The binder covers a patch on a thioesterase family protein from Streptomyces. The patch comprises a helix rich in alanine and other nonpolar residues, the glycine-rich tail that follows it, and a neighboring strand and loop bearing a histidine and an arginine.

Target sequence: MTSADSDAPVGVYEVVAVHFEDLDAYGMVHHNKYPFLFERAFNGYLIRKGFSFGRASGSPAEMLQVVRSMEVTYDVPITRLGEIHVQFWLEHVGRSSFTYKFVIWSADRATVHARGTRAMVNLDAVTLRPAPLTPDLLEFSRPLMSDDLLAALEAMKAGG

Starting design, an 86-residue minibinder: GRRRRIDFEEARRLVREAFEDDFDDDDDVEEAADEFVSFLKSLVRQPISGKTIKIALNIIFSDLTDEQYAIIRSIIRAAKEERRRR

Predicted structure:
Amino acid sequence: MTSADSDAPVGVYEVVAVHFEDLDAYGMVHHNKYPFLFERAFNGYLIRKGFSFGRASGSPAEMLQVVRSMEVTYDVPITRLGEIHVQFWLEHVGRSSFTYKFVIWSADRATVHARGTRAMVNLDAVTLRPAPLTPDLLEFSRPLMSDDLLAALEAMKAGG
Amino acid sequence: GRRRRIDFEEARRLVREAFEDDFDDDDDVEEAADEFVSFLKSLVRQPISGKTIKIALNIIFSDLTDEQYAIIRSIIRAAKEERRRR
């Protein structure tokens, strides 16, 4: 896999384990678990990159991101325990929002199990009103950005 | 056209006027104006695709009314014309 493919989302891949408690009585991952599979991947990525959600020291704990909406399309049931690969990237960046897109792949990345979006709103932790994405958060998020998105940020910065 | 160099202070003023009611405080509007002027300077120096321009405007501003968009588009056009004269 190369991030140089044109028009393809670049994003990141995180390995997530499907556990027996994720399966329903039919031996398939329950549809309600798919958002959590993405959540496990997303949290794993952030932790691996040194980001912390809580009030951890040195963390941008004043950032509070809440889910505005989430959409999941279920393509092929997950019927096996163990490894899956979750791909995700930023589809849209607004003044106070991120929209993530994700794809849940089989371990060999030959099968798409599911795909979806998750729209997040950045809030001021004190006022709970939408707050602009900070330069630090934008910089942290660059590995999830398309070439067009990166070009926009560079153009905004280079003029200064 | 015969348009000279873009007037960045006029562009900043137009943004302040067009968006003063859209932001919760004056510092937010000034930040947006600064970001927009920085972006205009890039547009004068190099070609930037329409797709990239749209993305940058999404980051700098929230939703644009038709009036706001017309103002922003006019300013962007002037920056593009200055670049072509170079």
């Amino acid at each position: 896999m190369t991030s140089a493919d044109s028009d393809a989302p670049v994003g990141v891949y995180e390995v997530v384990a499907v556990h027996f408690e994720d399966l329903d009585a039919y031996g398939m991952v329950h549809h309600n678990k798919y958002p959590f599979l993405f959540e496990r991947a997303f949290n794993g990525y952030l932790i691996r990159k040194g980001f912390s959600f809580g009030r951890a020291s040195g963390s941008p704990a004043e950032m509070l991101q809440v889910v505005r909406s989430m959409e999941v399309t279920y393509d092929v049931p997950i019927t096996r325990l163990g490894e899956i690969h979750v791909q995700f990237w930023l589809e849209h960046v607004g003044r106070s929002s991120f929209t993530y897109k994700f794809v849940i792949w089989s371990a060999d990345r030959a099968t798409v199990h599911a795909r979806g979006t998750r729209a997040m709103v950045n809030l001021d932790a004190v006022t709970l009103r939408p707050a602009p994405l900070t330069p630090d958060l934008l910089e942290f998020s660059r590995p999830l950005m398309s070439d067009d998105l990166l070009a926009a940020l560079e153009a905004m910065k280079a003029g200064g | 056209g015969r348009r000279r160099r873009i007037d960045f202070e006029e562009a900043r003023r137009l943004v302040r006027e067009a968006f003063e009611d859209d932001f919760d405080d004056d510092d937010d509007v000034e930040e947006a104006a600064d970001e927009f002027v920085s972006f205009l300077k890039s547009l004068v120096r190099q070609p930037i695709s329409g797709k990239t321009i749209k993305i940058a405007l999404n980051i700098i501003f929230s939703d644009l009314t038709d009036e706001q968009y017309a103002i922003i588009r006019s300013i962007i056009r002037a920056a593009k014309e200055e670049r072509r004269r170079r």

The binder's second helix reaches target Arg95 and the stretch from Ala155 to Gly160. Its third helix lies along the target helix, Asp148 to Met156, and meets His92, Val93 and Arg95. Throughout, residues numbered above 90 belong to the target and the rest to the binder.

Structures and outcomes here are computed rather than measured, so read every effect on binding as a prediction. Each step is compared with the working design, the best so far.

## Step 1: Positions 32 and 60

We begin with aspartate in place of Ala32, which grazes Arg95, and tyrosine in place of Ile60, which rests against Met156 and hydrogen-bonds to Arg95 through its backbone. The pair is expected to hurt badly and is dropped. No reliable binding pose emerges. The ring may be too bulky beside Met156, though the aspartate could also be responsible.

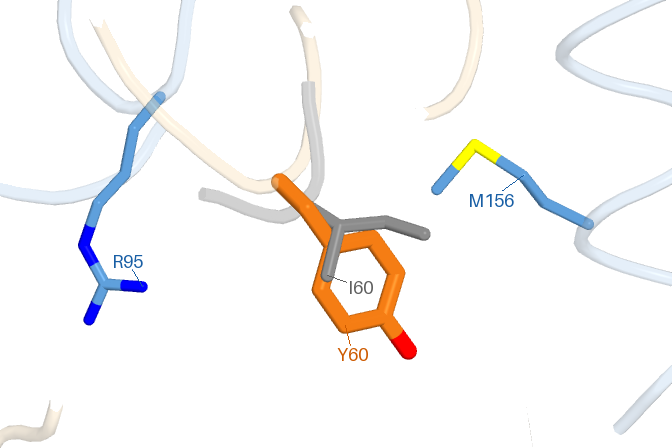
Tyrosine in place of Ile60 near Arg95 and Met156, with the old side chain gray, the new one orange and target residues blue. Dashes in these pictures mark polar contacts in a single prediction; the text goes by what most predictions agree on, which may be fewer bonds.

## Step 2: Positions 38 and 42

Ser38 and Ser42 hydrogen-bond to target backbone, the first at Met156 and Gly160, the second at Ala155 and Gly159. Putting glutamate in place of Ser38 and alanine in place of Ser42 is expected to hurt greatly, so the starting design stays. The binder's placement becomes uncertain, perhaps because neither new side chain can donate a hydrogen bond to the carbonyls exposed where a helix ends.

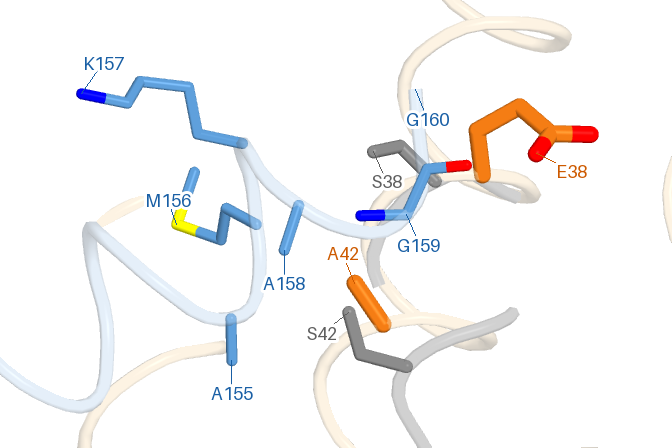
Glutamate in place of Ser38 and alanine in place of Ser42, overlaid on the earlier pose beside Ala155 to Gly160.

## Step 3: Positions 38, 39 and 59

This step tries asparagine in place of Ser38 at the target's tail, leucine in place of Phe39, which lies against Ala155 and Met156, and methionine in place of Ile59, which touches Val93, Leu153 and Met156. Together they are expected to help, and all enter the working design.

Asn38 rests on Gly159 and Gly160, Leu39 on Ala155, and Met59 on Val93 and Met156. Elsewhere, Asp28 gains a salt bridge to Arg95, Ala56 meets Ala152, and Asp63 hydrogen-bonds to His92. Smaller or more flexible nonpolar side chains may let the helices settle together, but no single edit can take the credit.

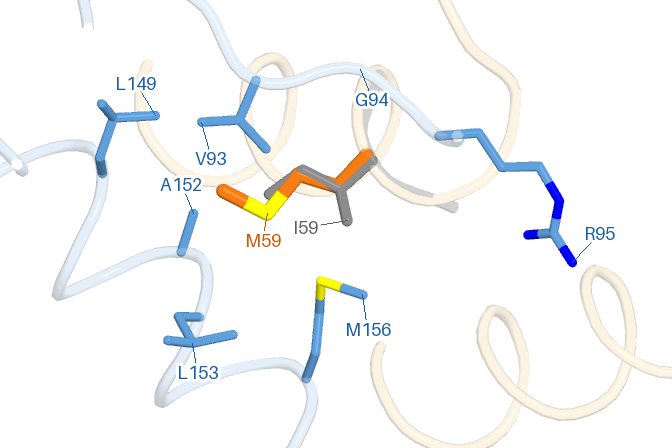
Methionine in place of Ile59, among Val93, Leu149, Leu153 and Met156.

## Step 4: Positions 52 and 58

Next come valine in place of Thr52, which sits on Ala151 and Ala152, and serine in place of Asn58, which leans on His92. These edits are expected to help and are carried forward.

Val52 keeps the alanine contacts and adds Asp148. Ser58 hydrogen-bonds to the Val93 backbone and pairs its own backbone with that of Arg95, while the Asp28 salt bridge lapses. Valine plausibly suits the nonpolar alanines, and a short serine may fit closer to the strand.

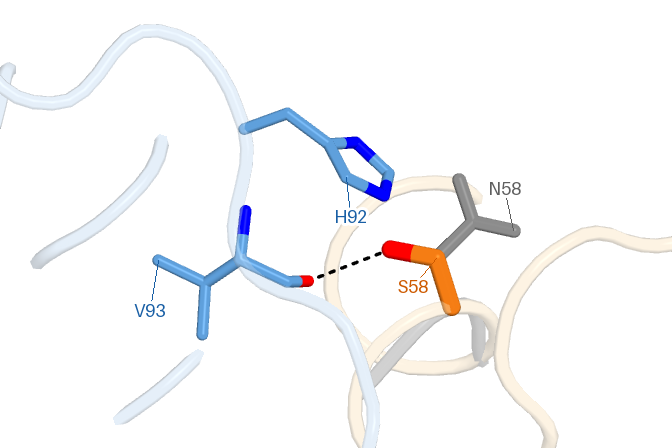
Serine in place of Asn58, beside His92 and Val93.

## Step 5: Positions 38, 52 and 59

Asn38 touches the tail glycines, Val52 the target helix, and Met59 both Val93 and Met156. With arginine in place of Asn38, isoleucine in place of Val52 and proline in place of Met59, the change is expected to hurt severely and is rejected. No convincing complex results. Proline is a natural suspect, since it lacks a backbone NH and distorts helices.

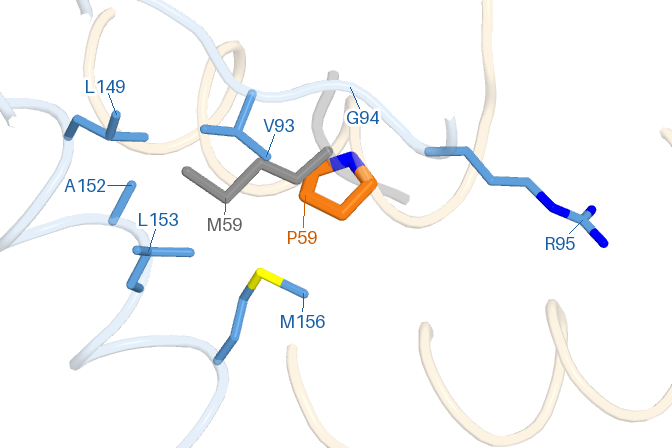
Proline in place of Met59, with Val93, Leu153 and Met156 nearby.

## Step 6: Positions 23 and 39

Consider glutamine in place of Phe23, which lies against Arg95, and isoleucine in place of Leu39, which touches Ala155. The combination is expected to hurt considerably, and neither edit is kept.

Gln23 has no stable contact, Ile39 moves to Met156, and Leu43 and Gln46 meet Ala155. Glu31 and Glu35 lose their salt bridges to Arg95, suggesting that the second helix sits differently on the target.

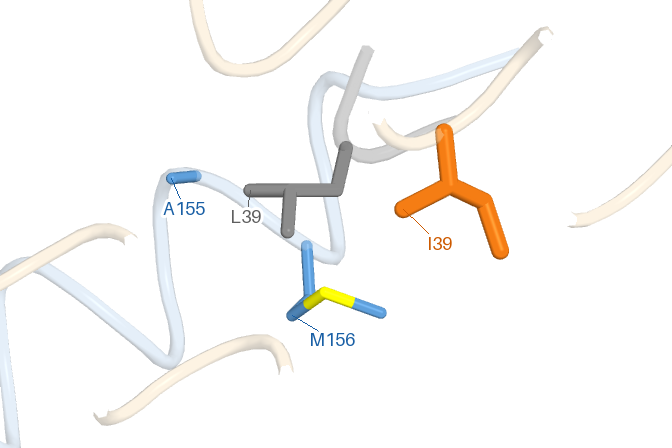
Isoleucine in place of Leu39, beside Ala155 and Met156.

## Step 7: Positions 31 and 38

Here we put aspartate in place of Glu31, a salt-bridge partner of Arg95, and glutamine in place of Asn38, next to the tail glycines. Little change in binding is expected, so the working design stands.

Both new residues only brush the target, and Ser42 loses its bond to Gly159. Asp28, however, pairs with Arg95, so one acid may be covering for another.

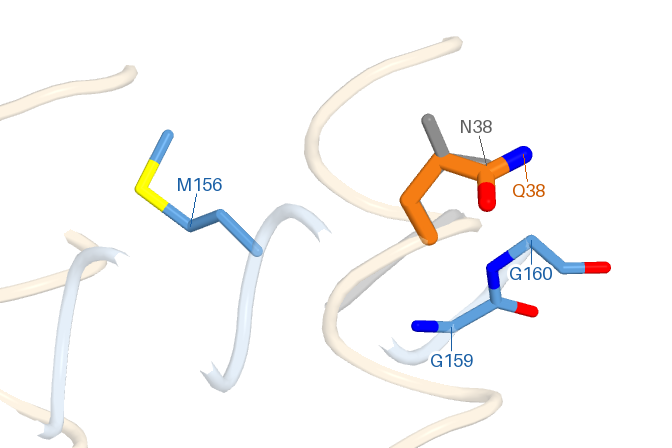
Glutamine in place of Asn38, near Met156, Gly159 and Gly160.

## Step 8: Positions 23, 32 and 45

Phe23 rests on Arg95, Ala32 grazes it, and Arg45 now only skims Ala158 and Gly159. Leucine in place of Phe23, valine in place of Ala32 and phenylalanine in place of Arg45 are together expected neither to help nor to hurt, and are not adopted.

Leu23 and Phe45 make no lasting contact, Val32 remains marginal, and Asn38 shifts to bond with the Met156 backbone. Neither Phe23 nor Arg45 appears essential.

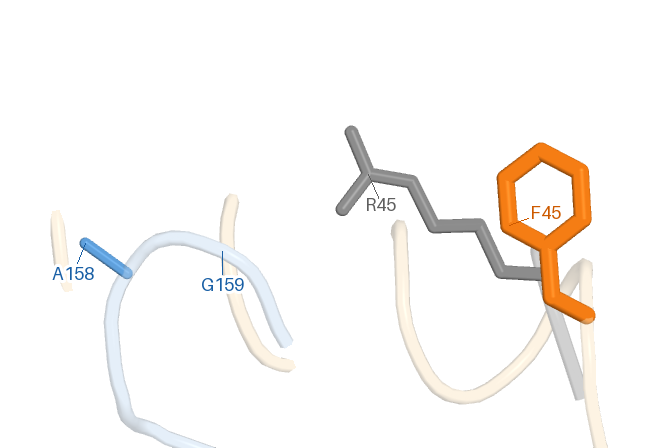
Phenylalanine in place of Arg45, with Ala158 and Gly159.

## Step 9: Positions 32, 38 and 63

The edits are glutamine in place of Ala32, at the fringe of Arg95; threonine in place of Asn38, on the tail; and asparagine in place of Asp63, which hydrogen-bonds to His92. This set is expected to hurt sharply and is discarded.

Thr38 and Asn63 disengage, and the Glu31 and Glu35 salt bridges disappear. New contacts from Gln46 to Ala155 and Met59 to Leu149 apparently cannot offset such widespread losses.

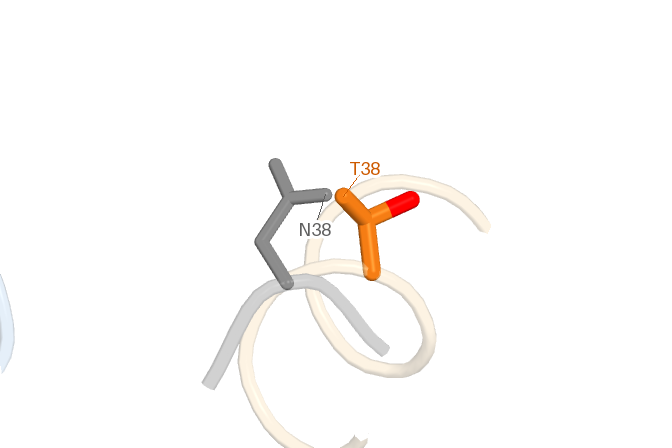
Threonine in place of Asn38, with the old binder overlaid on the new pose and no target residue close enough to draw.

## Step 10: Positions 28, 39 and 45

Leu39 contacts Ala155, while Asp28 lightly touches Arg95 and Arg45 the tail. We try glutamate in place of Asp28, lysine in place of Leu39 and phenylalanine in place of Arg45. They are expected to hurt a great deal, and the working design is unchanged.

Lys39 reaches for the Gly160 backbone, the other new residues find no steady partner, and Arg95 loses Phe23, Glu31 and Glu35. Since step 8 tolerates Phe45, a charge at the nonpolar position 39 is a likelier cause, although Glu28 is not excluded.

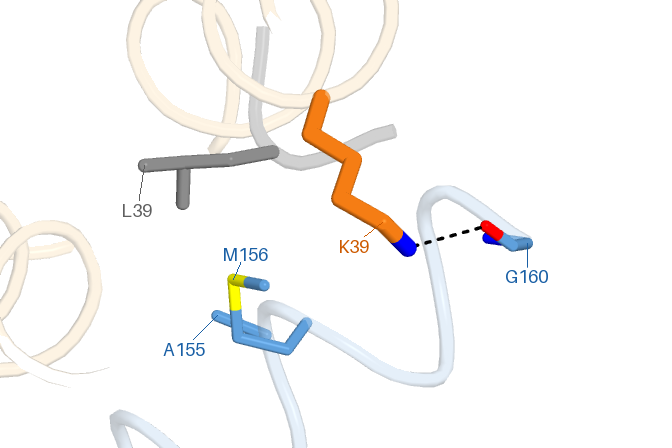
Lysine in place of Leu39, near Ala155, Met156 and Gly160.

## Step 11: Positions 23, 32 and 60

Now aspartate goes in place of Phe23, Ala32 and Ile60 alike. All border Arg95, and Ile60 also lies against Met156. The edits are expected to hurt heavily and are set aside. The binder has no dependable pose. Crowded acids may repel one another despite the nearby arginine, and aspartate offers Met156 little nonpolar surface.

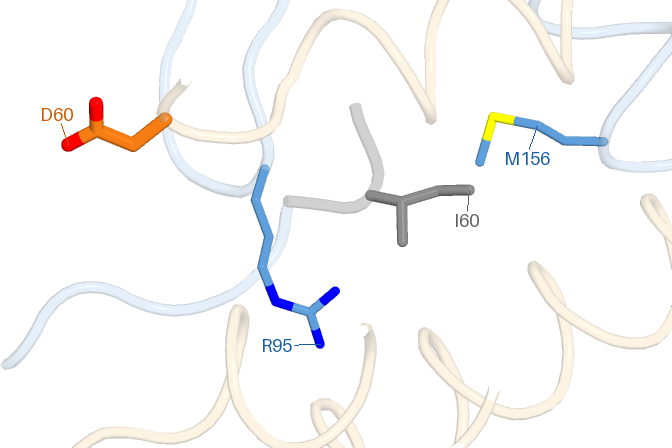
Aspartate in place of Ile60, overlaid on the earlier pose with Arg95 and Met156.

## Step 12: Positions 38, 59 and 63

This variant has tyrosine in place of Asn38, at the tail; glutamine in place of Met59, between Val93 and Met156; and leucine in place of Asp63, the partner of His92. It is expected to hurt binding substantially and goes no further.

The pose shifts. Tyr38 lies along Met156 to Ala158, and Gln59 touches His92 and the target helix while bonding to the Val93 backbone. Leu63 disengages, and Phe23, Leu39 and Lys41 lose contacts. A polar amide may be costly among nonpolar neighbors, even when it touches them extensively.

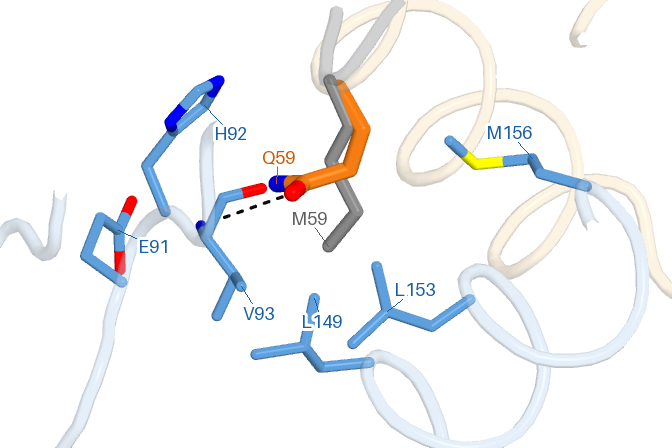
Glutamine in place of Met59 near His92, Val93, Leu153 and Met156, with the old binder overlaid on the new pose.

## Step 13: Positions 35, 52 and 56

Glu35 pairs with Arg95, Val52 covers Asp148, Ala151 and Ala152, and Ala56 faces Ala152 and Met156. Glutamine in place of Glu35, alanine in place of Val52 and glutamine in place of Ala56 are expected to hurt severely, so none is retained. There is no trustworthy pose to inspect, but shrinking one side chain while enlarging its neighbor could spoil the fit between helices.

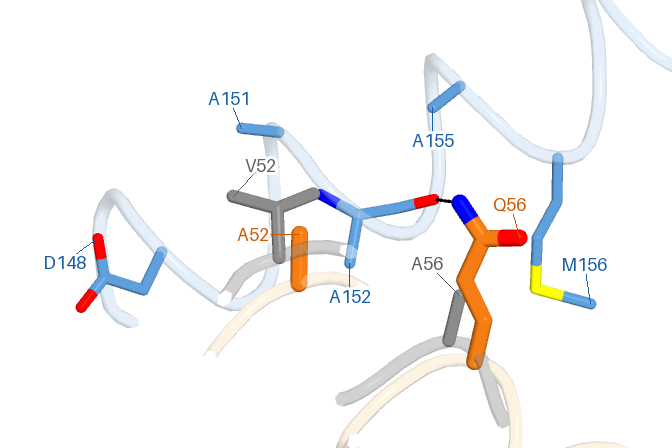
Glutamine in place of Ala56 and alanine in place of Val52, opposite Asp148, Ala151, Ala152 and Met156.

## Step 14: Positions 46, 55 and 81

Take lysine in place of Gln46, alanine in place of Ile55 and aspartate in place of Glu81. Of the old residues, only Ile55 steadily touches the target, at Asp148, Leu149 and Ala152. The trio is expected to help and joins the working design.

Ala55 makes only glancing contact, and Lys46 and Asp81 nothing steady. Glu35 and Asn38 now lie against Met156, with Asn38 leaving the glycines to bond to its backbone. Less bulk at position 55 may let the binder seat better, though the other edits could contribute.

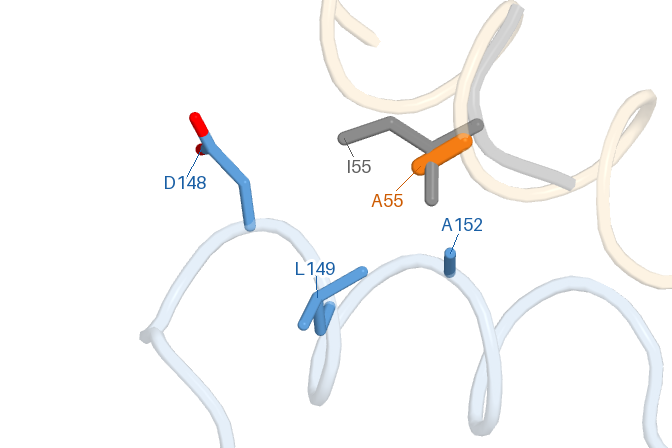
Alanine in place of Ile55, facing Asp148, Leu149 and Ala152.

## Step 15: Positions 56, 58 and 59

Ala56 meets Ala152 and Met156, Ser58 hydrogen-bonds with His92, Val93 and Arg95, and Met59 nestles between Val93 and the target helix. We test tyrosine in place of Ala56, asparagine in place of Ser58 and glutamine in place of Met59. Expected to hurt greatly, these edits are abandoned. The binder cannot be placed with confidence, possibly because the ring crowds the helix and the amide suits the nonpolar site poorly.

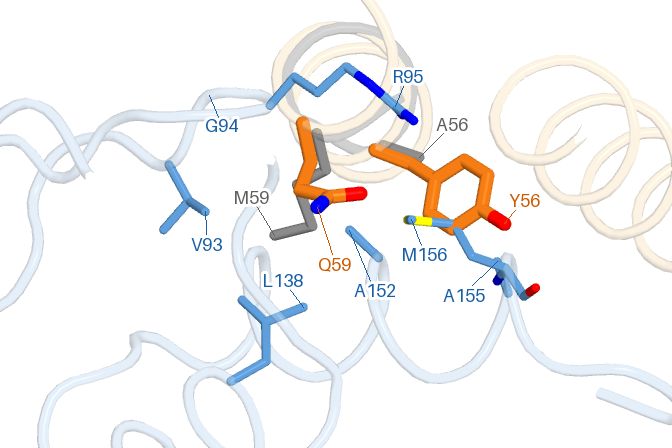
Glutamine in place of Met59 and tyrosine in place of Ala56, overlaid on the earlier pose near Val93, Ala152 and Met156.

## Step 16: Positions 32, 39 and 51

Ala32 skims Arg95, Leu39 has a backbone hydrogen bond with Ala155, and Lys51 forms a salt bridge with Asp148. Introducing leucine in place of Ala32, tyrosine in place of Leu39 and arginine in place of Lys51 is expected to hurt badly, and the working design holds.

Arg51 preserves the salt bridge, while Leu32 and Tyr39 scarcely reach the target. Phe23 parts from Arg95, Asp24 from Arg129 and Glu35 from Met156. Added bulk on the second helix may disturb its seating.

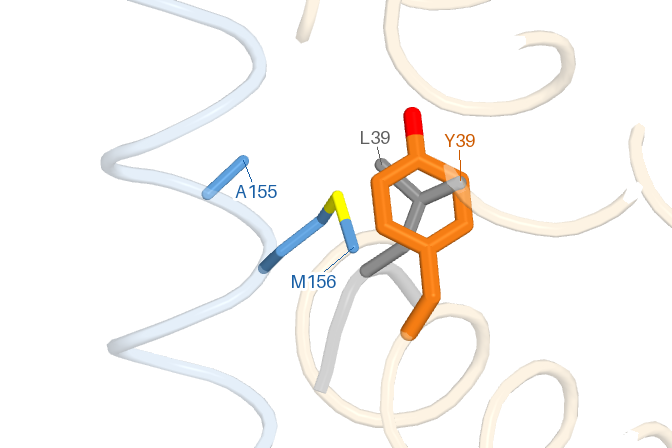
Tyrosine in place of Leu39, beside Ala155 and Met156.

## Step 17: Positions 9, 35 and 48

This step puts alanine in place of Glu9, which has no stable target contact; glutamine in place of Glu35, which engages Arg95 and Met156; and leucine in place of Ile48, which grazes Ala155. Binding is expected to stay about level, and the edits are not kept.

Gln35 retains Met156 but loses the salt bridge, which therefore seems dispensable. This points to positions 52 and 56 as the likelier trouble in step 13.

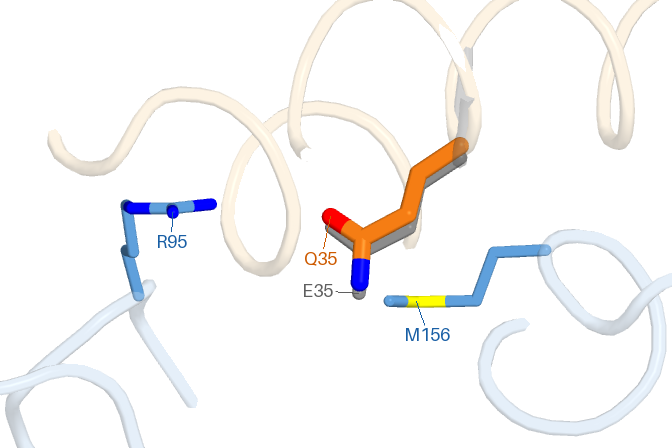
Glutamine in place of Glu35, with Arg95 and Met156.

## What the target wants

The best design overall comes from step 14 and is predicted to bind far better than the start. It carries Asn38, Leu39, Lys46, Val52, Ala55, Ser58, Met59 and Asp81.

Final sequence: GRRRRIDFEEARRLVREAFEDDFDDDDDVEEAADEFVNLLKSLVRKPISGKVIKAALSMIFSDLTDEQYAIIRSIIRAAKDERRRR

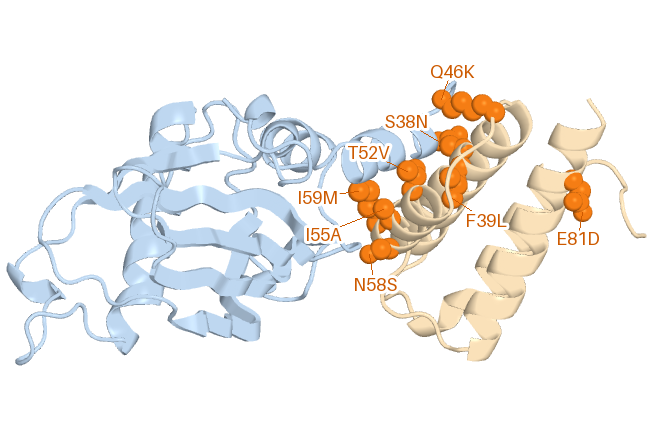
The final complex, with the target pale blue, the binder pale orange and side chains that differ from the start as orange spheres.

Because every edit comes with others, preferences at single positions are inferences. The predictions favor a closely fitted nonpolar face against the target helix and Val93: valine at 52, alanines at 55 and 56, methionine at 59 and isoleucine at 60, with leucine nearby at 39. Around it they favor small polar side chains that bond to target backbone, namely Asn38 and Ser42 at the helix end and Ser58 at the strand. They also favor acids near Arg95, where either the Glu31 or the Glu35 salt bridge seems expendable but losing both accompanies large setbacks.

The predictions disfavor combinations that put bulk at 56, proline or glutamine at 59, tyrosine or aspartate at 60, or isoleucine, lysine or tyrosine at 39.